# A nanobody against a Daphnia RGS domain-containing protein

The target, an RGS domain-containing protein from Daphnia: MADPDLKSIPKKTLKKVIQECNLSALLSSDEGQAFFKSYLSHHPEHSKYWDFYNSVSEIILNSDNQEQQLDSIKECFEKHISIGADSEDRVDACIQNRADVDNLSKAINEKDCENLQKILSEKQQSAFEYLNQEAFLPLLPEFKGCTSKKTSCDLS

The starting nanobody, numbered sequentially along its chain: QVQLVESGGGSVQPGESLRLSCQASGRIVRFNRMAWYRQAPGKQRELVARIRKDRKILYGDSAWGRFTISRDNTRNTVYLQMTSLNVEDTAVYYCNGIILPNPSGSFYDRYWGRGTQVTVSS

The predicted pose of the binder on its target:
Amino acid sequence: MADPDLKSIPKKTLKKVIQECNLSALLSSDEGQAFFKSYLSHHPEHSKYWDFYNSVSEIILNSDNQEQQLDSIKECFEKHISIGADSEDRVDACIQNRADVDNLSKAINEKDCENLQKILSEKQQSAFEYLNQEAFLPLLPEFKGCTSKKTSCDLS
Amino acid sequence: QVQLVESGGGSVQPGESLRLSCQASGRIVRFNRMAWYRQAPGKQRELVARIRKDRKILYGDSAWGRFTISRDNTRNTVYLQMTSLNVEDTAVYYCNGIILPNPSGSFYDRYWGRGTQVTVSS
Repeated sequence: MADPDLKSIPKKTLKKVIQECNLSALLSSDEGQAFFKSYLSHHPEHSKYWDFYNSVSEIILNSDNQEQQLDSIKECFEKHISIGADSEDRVDACIQNRADVDNLSKAINEKDCENLQKILSEKQQSAFEYLNQEAFLPLLPEFKGCTSKKTSCDLS
Repeated sequence: QVQLVESGGGSVQPGESLRLSCQASGRIVRFNRMAWYRQAPGKQRELVARIRKDRKILYGDSAWGRFTISRDNTRNTVYLQMTSLNVEDTAVYYCNGIILPNPSGSFYDRYWGRGTQVTVSS
């Protein structure tokens, strides 16, 4: 399997991943982030959640230009959430129901940027949880095979 | 819990300078963004300046050319050097920090300090 290149990850980061058994441990180093991004490039079903996660980060971190923020929010909604979004980009695991979509659409029309950031951050959290469960946990045995260490996160 | 604590406020005359600082009390948390906001009586809170973890900076219109934001990522401390102060800079200045998803299971959170008063009077 060519997807994971575990040799690119520092030994310190690998130990942390095995000890903590979560995606956050992998992402705690630049090398871990690069590894995960490379892994996702071969998994478009997961990659869209990473793209969405990062888009929301930029929206929130650049919250100081409200006109640009609203444009970015609308773009993110149209790409990843709206019923018209491409299935390759839509983050269905972050969408609970149609009311969820309608609520966000309404908040966009009302230009309620404070509420929009709160709603998007909740969906961003769902995207992170999806990536942890569906993309990261399947990789965990590969990390353990690399170090031969026992870990508590094998309970799944 | 983490609390943001501002210091350096006070009373000055027009044209003088002040340096504000803001530090997390308790354990140090690495913020993805730290910022200064201000609110004068009867006005909406407005952004003065913000600095991201990657050191990208944005200044609000009122701060342009007179204020400098800087950050010590090692200590999670943000500073605001204010020069050429005028009466319209009189406000409570608030420190703000944003955390995005991280290893401790806290994904999104926003922290506010209690504020420090800056008064510019002739």

All structures and effects on binding here are computed predictions, not measurements.

## CDR2 and CDR3

Should we expect R52L/P101D/N102Y/F107K to boost binding of the starting design, our first template?

No, expect a decline. In the template, the binder's Arg52 forms a salt bridge with the target's Glu58, a hydrogen bond to Asn62 and a contact with Leu61. In CDR3, Pro101 rests on the target's Gln124, Phe107 rests on Gln125, and Asn102 grazes Ser24. The variant cannot be placed reliably, so no one mutation can be blamed.

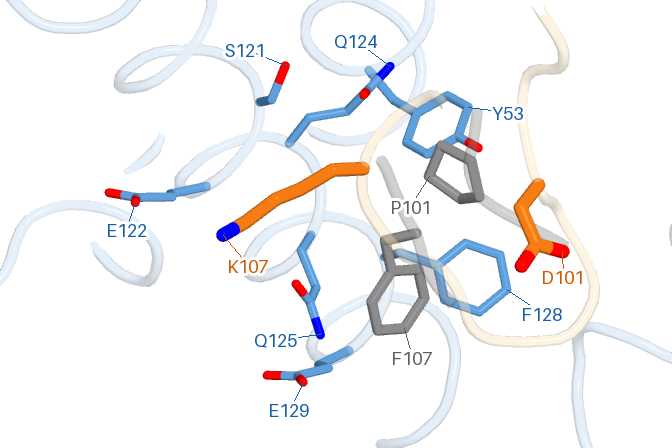
F107K and P101D near the target's Gln124, Gln125 and Phe128, with old side chains gray, new ones orange and target residues blue. Throughout, dashed lines are the polar contacts of just the one model drawn; the text follows the consensus of the predictions, so the two can differ.

Is the R50M/L100W/R110N variant predicted to strengthen or weaken binding?

It is predicted to weaken it. The binder's Arg50 pairs with the target's Asp64 and hydrogen bonds to Asn62, which methionine cannot replicate. Leu100 lies against the target's Ser57, Ile60 and Leu61, and Arg110 hydrogen bonds to Gln117. Lost charge or tryptophan's bulk may matter, but no dependable pose emerges.

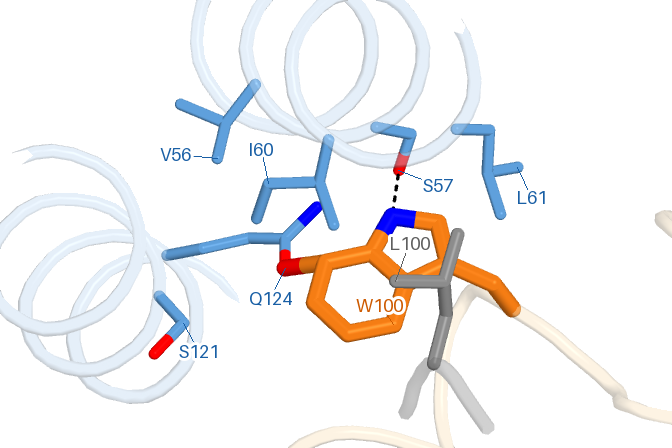
L100W beside the target's Ser57, Ile60 and Leu61.

Assume R50K/P101I/P103T were introduced. Is binding predicted to drop?

Yes, it is predicted to drop, and the pose becomes uncertain. Lysine keeps the charge of the binder's Arg50 but offers fewer ways to hydrogen bond. Replacing the prolines that lie against the target's Gln124 and Ser24 may also loosen CDR3.

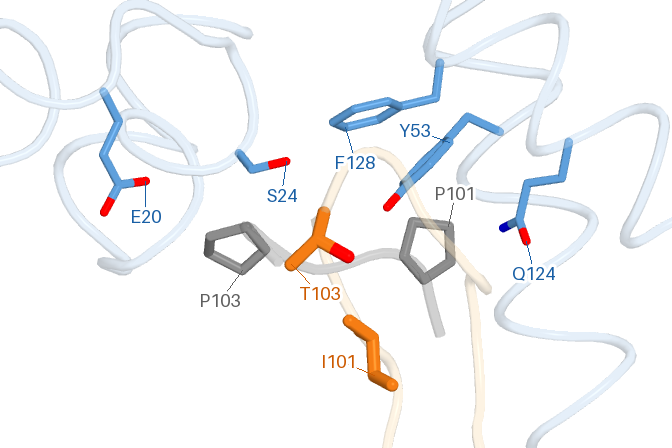
P101I and P103T near the target's Ser24, Tyr53 and Gln124.

What happens to binding when the binder carries L58G/L100R/S104G/F107R?

Binding probably improves, and this variant becomes the template. Where the binder's Leu100 packed on the target's Ser57, Ile60 and Leu61, Arg100 hydrogen bonds to Tyr53, Ser57 and Gln124. A long side chain with a polar tip plausibly suits this polar patch. Gly104 brushes the target's Ser24, Gln125 and Phe128, whereas Ser104 had no steady contact. Gly58 and Arg107 give up their predecessors' packing on the target's Asp64 and Gln125, respectively.

The pose shifts too. The backbones of the binder's Pro103 and Ser106 gain hydrogen bonds to the target's Tyr53 and Ser121, while Arg52 loses its packing on Leu61 and its hydrogen bond to Asn62. The credit belongs to the mutations as a group.

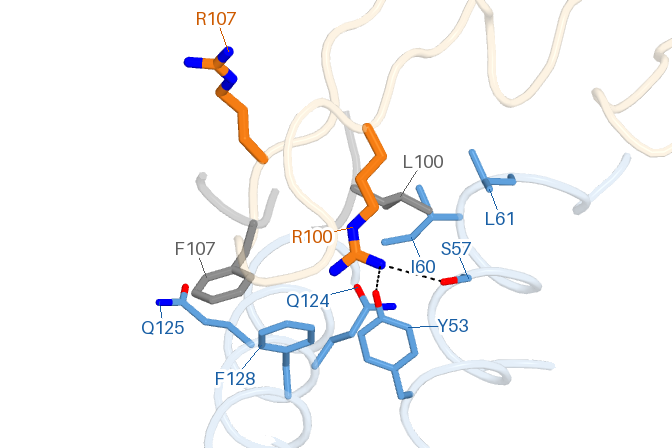
L100R and F107R with the target's Tyr53, Ser57, Gln124 and Gln125.

## The CDR3 tip and its flanks

Should we expect N102Y/Y108L/R110F to boost binding?

No, expect a steep decline. In the new template, the binder's Asn102 hydrogen bonds to the target's Ser24, and Arg110 to Gln117. Tyr108 packs against the target's Ile60, Leu61 and Ser121 and hydrogen bonds to Gln124. The variant alters all these side chains and has no reliable pose, leaving the cause open.

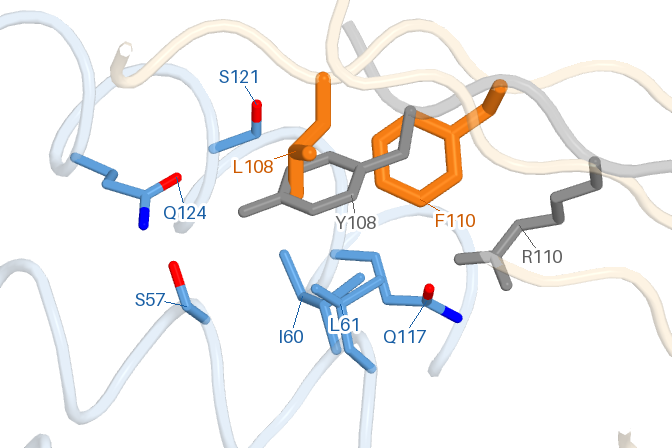
Y108L and R110F near the target's Ile60, Leu61, Gln117 and Gln124.

Is the G105S variant predicted to strengthen or weaken binding?

Neither; predicted binding stays about the same, and the template keeps its glycine. Both residues only skim the target's Gln125, so this CDR3 position appears to have room for a small side chain without benefiting from it.

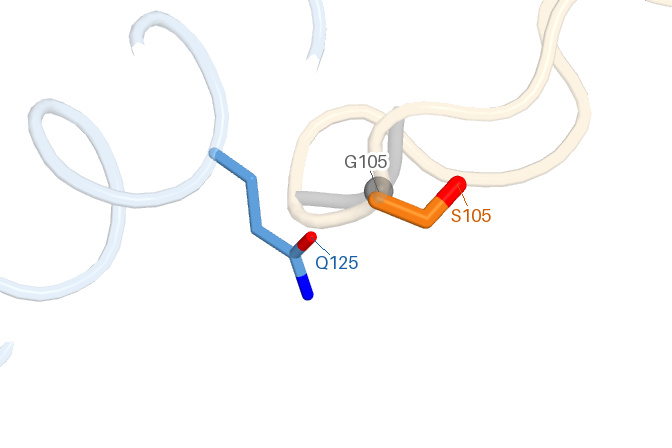
G105S next to the target's Gln125.

Assume R50N/G104W/Y108H were introduced. Is binding predicted to drop?

Yes, it is predicted to drop sharply, with no trustworthy pose. Asparagine cannot keep the salt bridge from the binder's Arg50 to the target's Asp64, and histidine offers Ile60 and Leu61 a smaller, more polar ring than Tyr108. Tryptophan may also crowd the spot where Gly104 approaches the target's Phe128.

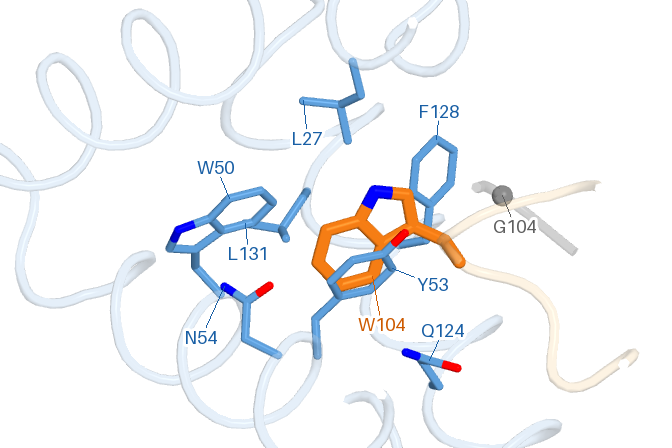
G104W laid onto the template's pose, near the target's Leu27, Tyr53 and Phe128.

What happens to binding when the binder carries R52K/N102R/S106L?

Binding probably deteriorates severely. Lysine could in principle preserve the salt bridge from the binder's Arg52 to the target's Glu58. The other mutations enlarge Asn102, which bonds to the target's Ser24, and Ser106, which nestles against Ser121 and Glu122. Crowding is plausible, though the pose is too uncertain to confirm it.

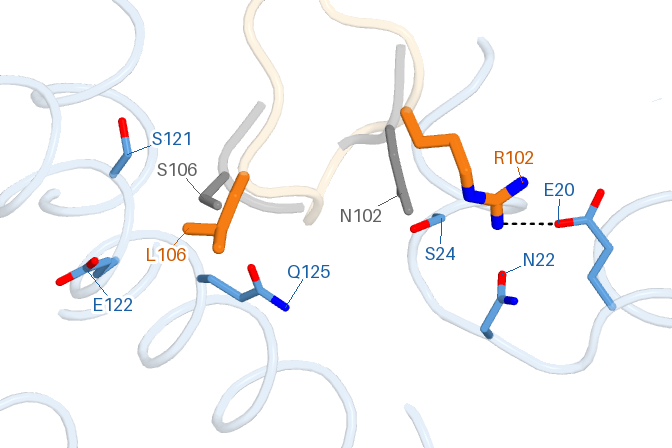
S106L and N102R near the target's Ser24, Ser121 and Glu122.

Should we expect Y108L alone to boost binding?

No, expect a large decline, along with loss of a credible pose. Leucine is hydrophobic, but it lacks the broad ring that the binder's Tyr108 lays against the target's Ile60 and Leu61, and its side chain cannot hydrogen bond to Gln124. The site seems to need tyrosine's shape, its hydroxyl or both. This mutation alone could account for the earlier N102Y/Y108L/R110F result.

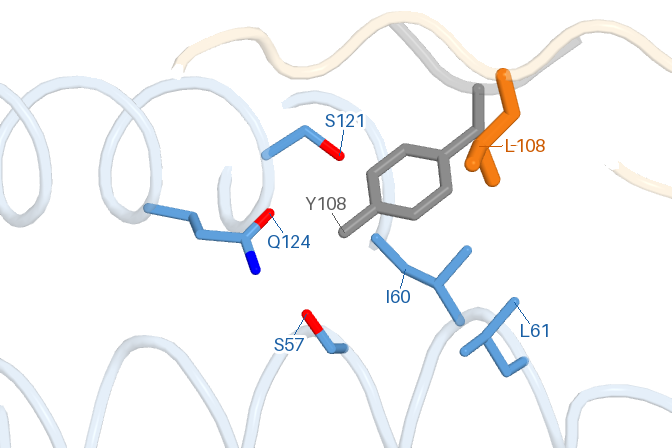
Y108L beside the target's Ile60, Leu61, Ser121 and Gln124.

Is the N102Y/G104N/S106Q variant predicted to strengthen or weaken binding?

It is predicted to weaken it greatly. Each mutation enlarges a CDR3 residue close to the target: Asn102 by Ser24, Gly104 by Gln125 and Phe128, and Ser106 by Ser121. No convincing pose results, perhaps because even polar additions take up too much room.

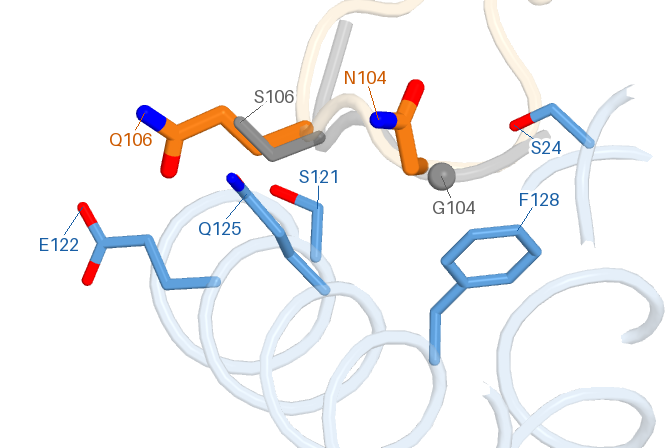
S106Q and G104N near the target's Ser121, Gln125 and Phe128.

## Contacts across the CDRs

Assume R50K/N102G/G104L were introduced. Is binding predicted to drop?

Yes, a large drop is predicted, and the binder's placement is unclear. Besides pairing with the target's Asp64, the binder's Arg50 hydrogen bonds to the side chain and backbone of Asn62, a network lysine may struggle to match. Gly102 removes the side chain that bonded to the target's Ser24, and Leu104 adds bulk to the loop.

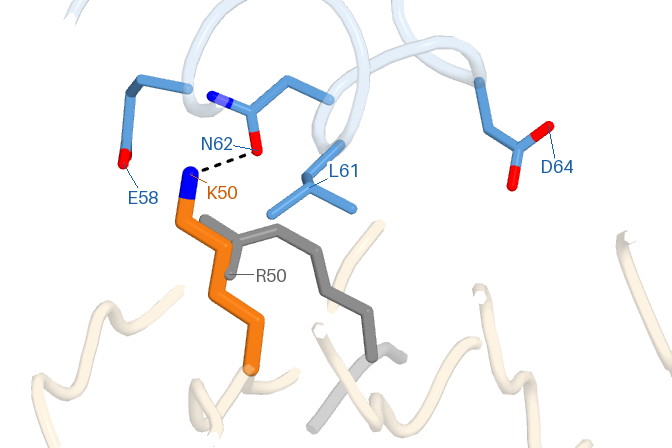
R50K with the target's Asn62 and Asp64.

What happens to binding when the binder carries P103I/S106R/Y108K?

Binding probably suffers badly, and no clear pose remains. The binder's Pro103 packs on the target's Ser24 while its backbone bonds to Tyr53, and isoleucine may change that geometry. Arg106 is far larger than the serine beside the target's Ser121. Lys108 swaps the ring facing the target's Ile60 and Leu61 for a charged chain, which alone might be costly.

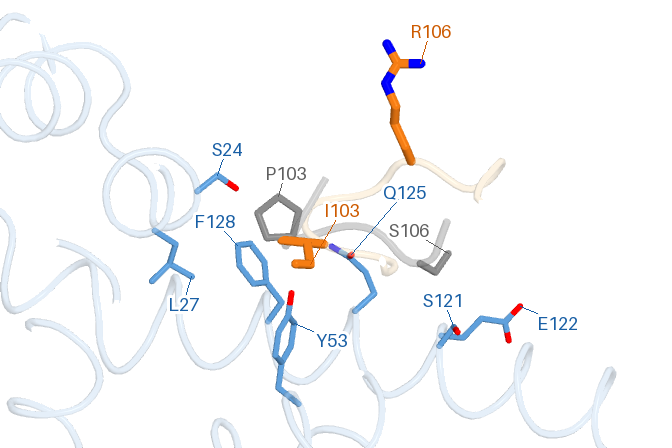
P103I and S106R near the target's Ser24, Tyr53, Ser121 and Glu122.

Should we expect R50T/R100I/G105L to boost binding?

No, expect a major decline. Threonine is short and uncharged, a poor substitute for the binder's Arg50 at the target's Asp64. Isoleucine cannot supply Arg100's hydrogen bonds to the target's Tyr53, Ser57 and Gln124. Without a reliable pose, the role of Leu105 is unknown.

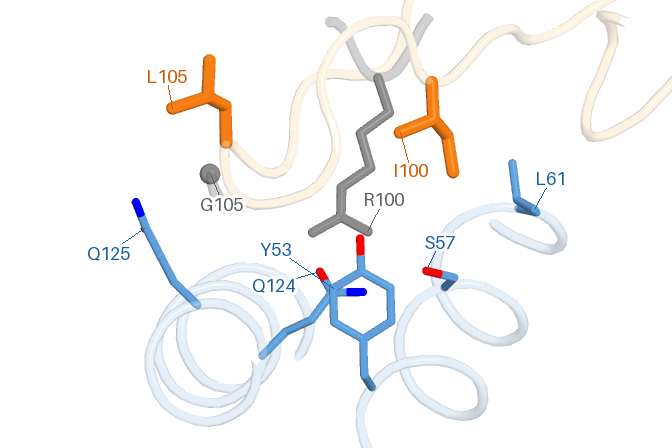
R100I and G105L near the target's Tyr53, Ser57, Gln124 and Gln125.

Is the R33E/R100A/S106D variant predicted to strengthen or weaken binding?

It is predicted to weaken it substantially. In CDR1, the binder's Arg33 lies against the target's Leu61 and hydrogen bonds to its backbone, a bond glutamate is ill equipped to donate. Alanine strips away Arg100's polar reach, and Asp106 might be repelled by the target's Glu122. These remain inferences, since the pose is unresolved.

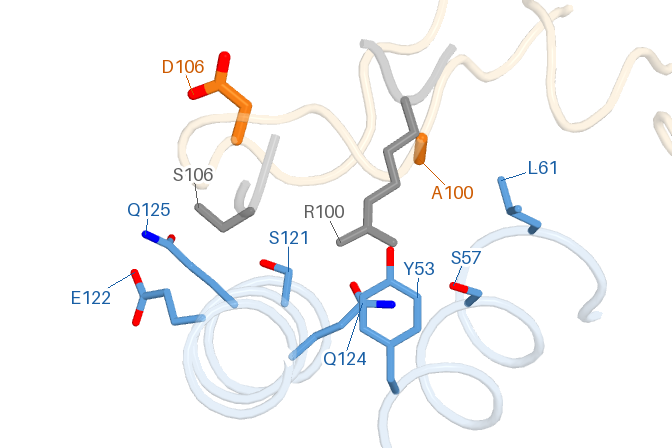
R100A and S106D laid onto the template's pose, near the target's Tyr53, Ser57, Ser121 and Glu122.

Assume K53H/R100Y/S106Y were introduced. Is binding predicted to drop?

Yes, it is predicted to fall steeply, with no dependable pose. The binder's Lys53 has no lasting target contact, so suspicion falls on CDR3. Rigid tyrosine rings may fit poorly where Arg100 reaches the target's Ser57 and Gln124 and where Ser106 sits against Ser121.

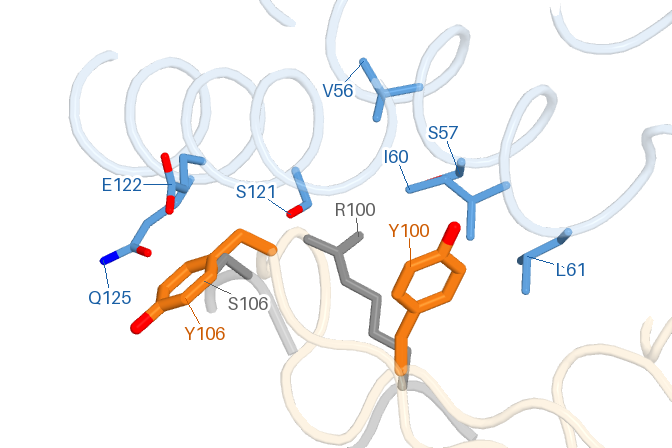
S106Y and R100Y laid onto the template's pose, near the target's Ser57, Ile60, Ser121 and Glu122.

What happens to binding when the binder carries N32E/S106G/R110F?

Binding probably improves, making this the template. The binder's Gly106 loses serine's packing on the target's Ser121 and Glu122 but keeps its backbone bonded to Ser121, now also backbone to backbone. Gly104 gains a similar bond with the target's Gln125, suggesting that a slimmer loop can settle closer.

In CDR1, Glu32 rests on the target's Leu61 as asparagine did. Phe110 trades arginine's hydrogen bond to the target's Gln117 for light contact with Ile60 and Gln117. Elsewhere, the binder's Arg52 recovers its Leu61 packing and Asn62 bond, while Arg33 loses its bond to Leu61 and Arg100 lets go of Tyr53. No single mutation can be credited.

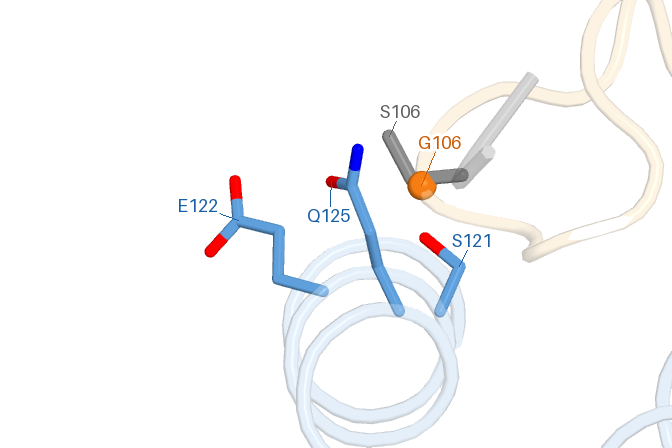
S106G beside the target's Ser121, Glu122 and Gln125.

Should we expect R52L alone to boost binding?

Yes, a boost is likely, and the variant becomes the template. The binder's Leu52 gives up arginine's salt bridge with the target's Glu58 and hydrogen bond to Asn62, keeping only the packing on Leu61. The pose shifts: the binder's Arg33 and Arg100 regain hydrogen bonds to the target's Leu61 backbone and Tyr53, and Ile98 moves from Leu61 to Ile60. The binder's Glu32 and Arg50 stop packing on Leu61 and Asn62, respectively.

A compact hydrophobic neighbor may suit the target's Leu61 and let the whole binder seat better. R52L was also in the first variant, whose predicted decline therefore probably reflects its companion mutations or the different template.

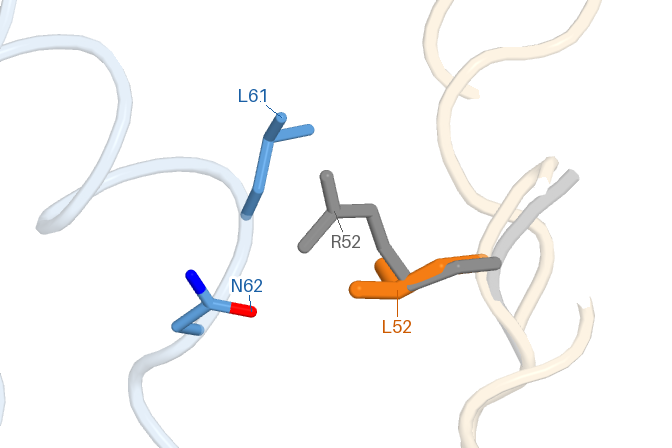
R52L near the target's Leu61 and Asn62, with the old binder laid onto the new pose.

## The assembled interface

The best design overall carries N32E/R52L/L58G/L100R/S104G/S106G/F107R/R110F. It has a confidently modelled interface and is predicted to bind far better than the start.

Its sequence: QVQLVESGGGSVQPGESLRLSCQASGRIVRFERMAWYRQAPGKQRELVARILKDRKIGYGDSAWGRFTISRDNTRNTVYLQMTSLNVEDTAVYYCNGIIRPNPGGGRYDFYWGRGTQVTVSS

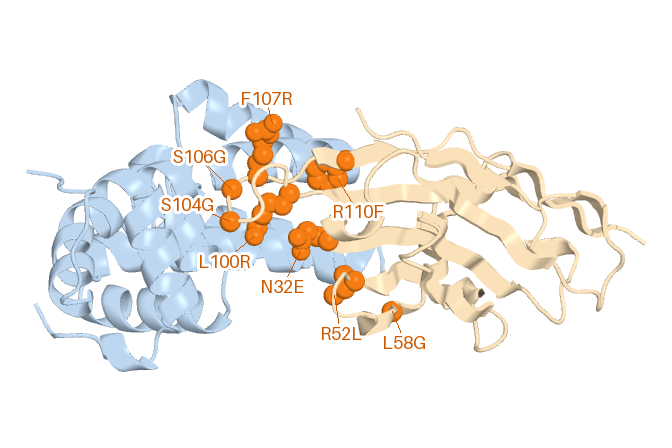
The final complex, with the target pale blue, the binder pale orange and side chains that differ from the start as orange spheres.

## What the target wants

The predictions favor hydrophobic cover for the target's Ile60 and Leu61, supplied by the binder's Leu52, Ile98, Tyr108 and Phe110, with Arg33 also packing on Leu61 and bonding to its backbone. Single mutations give the firmest guidance: tyrosine over leucine at 108 and, in this template, leucine over arginine at 52.

Around that patch, they favor matched polar partners. The binder's Arg100 hydrogen bonds to the target's Tyr53 and Ser57, Tyr108 to Ser57, and Asn102 to Ser24. Arg50 and the framework's Arg45 pair with the target's Asp64 and Glu114.

They also favor a slim CDR3 tip, with glycine at 104 and 106. In the final pose, the backbones of the binder's Gly106, Arg107 and Tyr108 bond to the target's Tyr53, Gln125 and Ser121, respectively.

The predictions argue against replacing Tyr108. More tentatively, since these changes came only in combinations, they argue against adding bulk at 104 or 106 and against replacing Arg50, Arg100 or Asn102.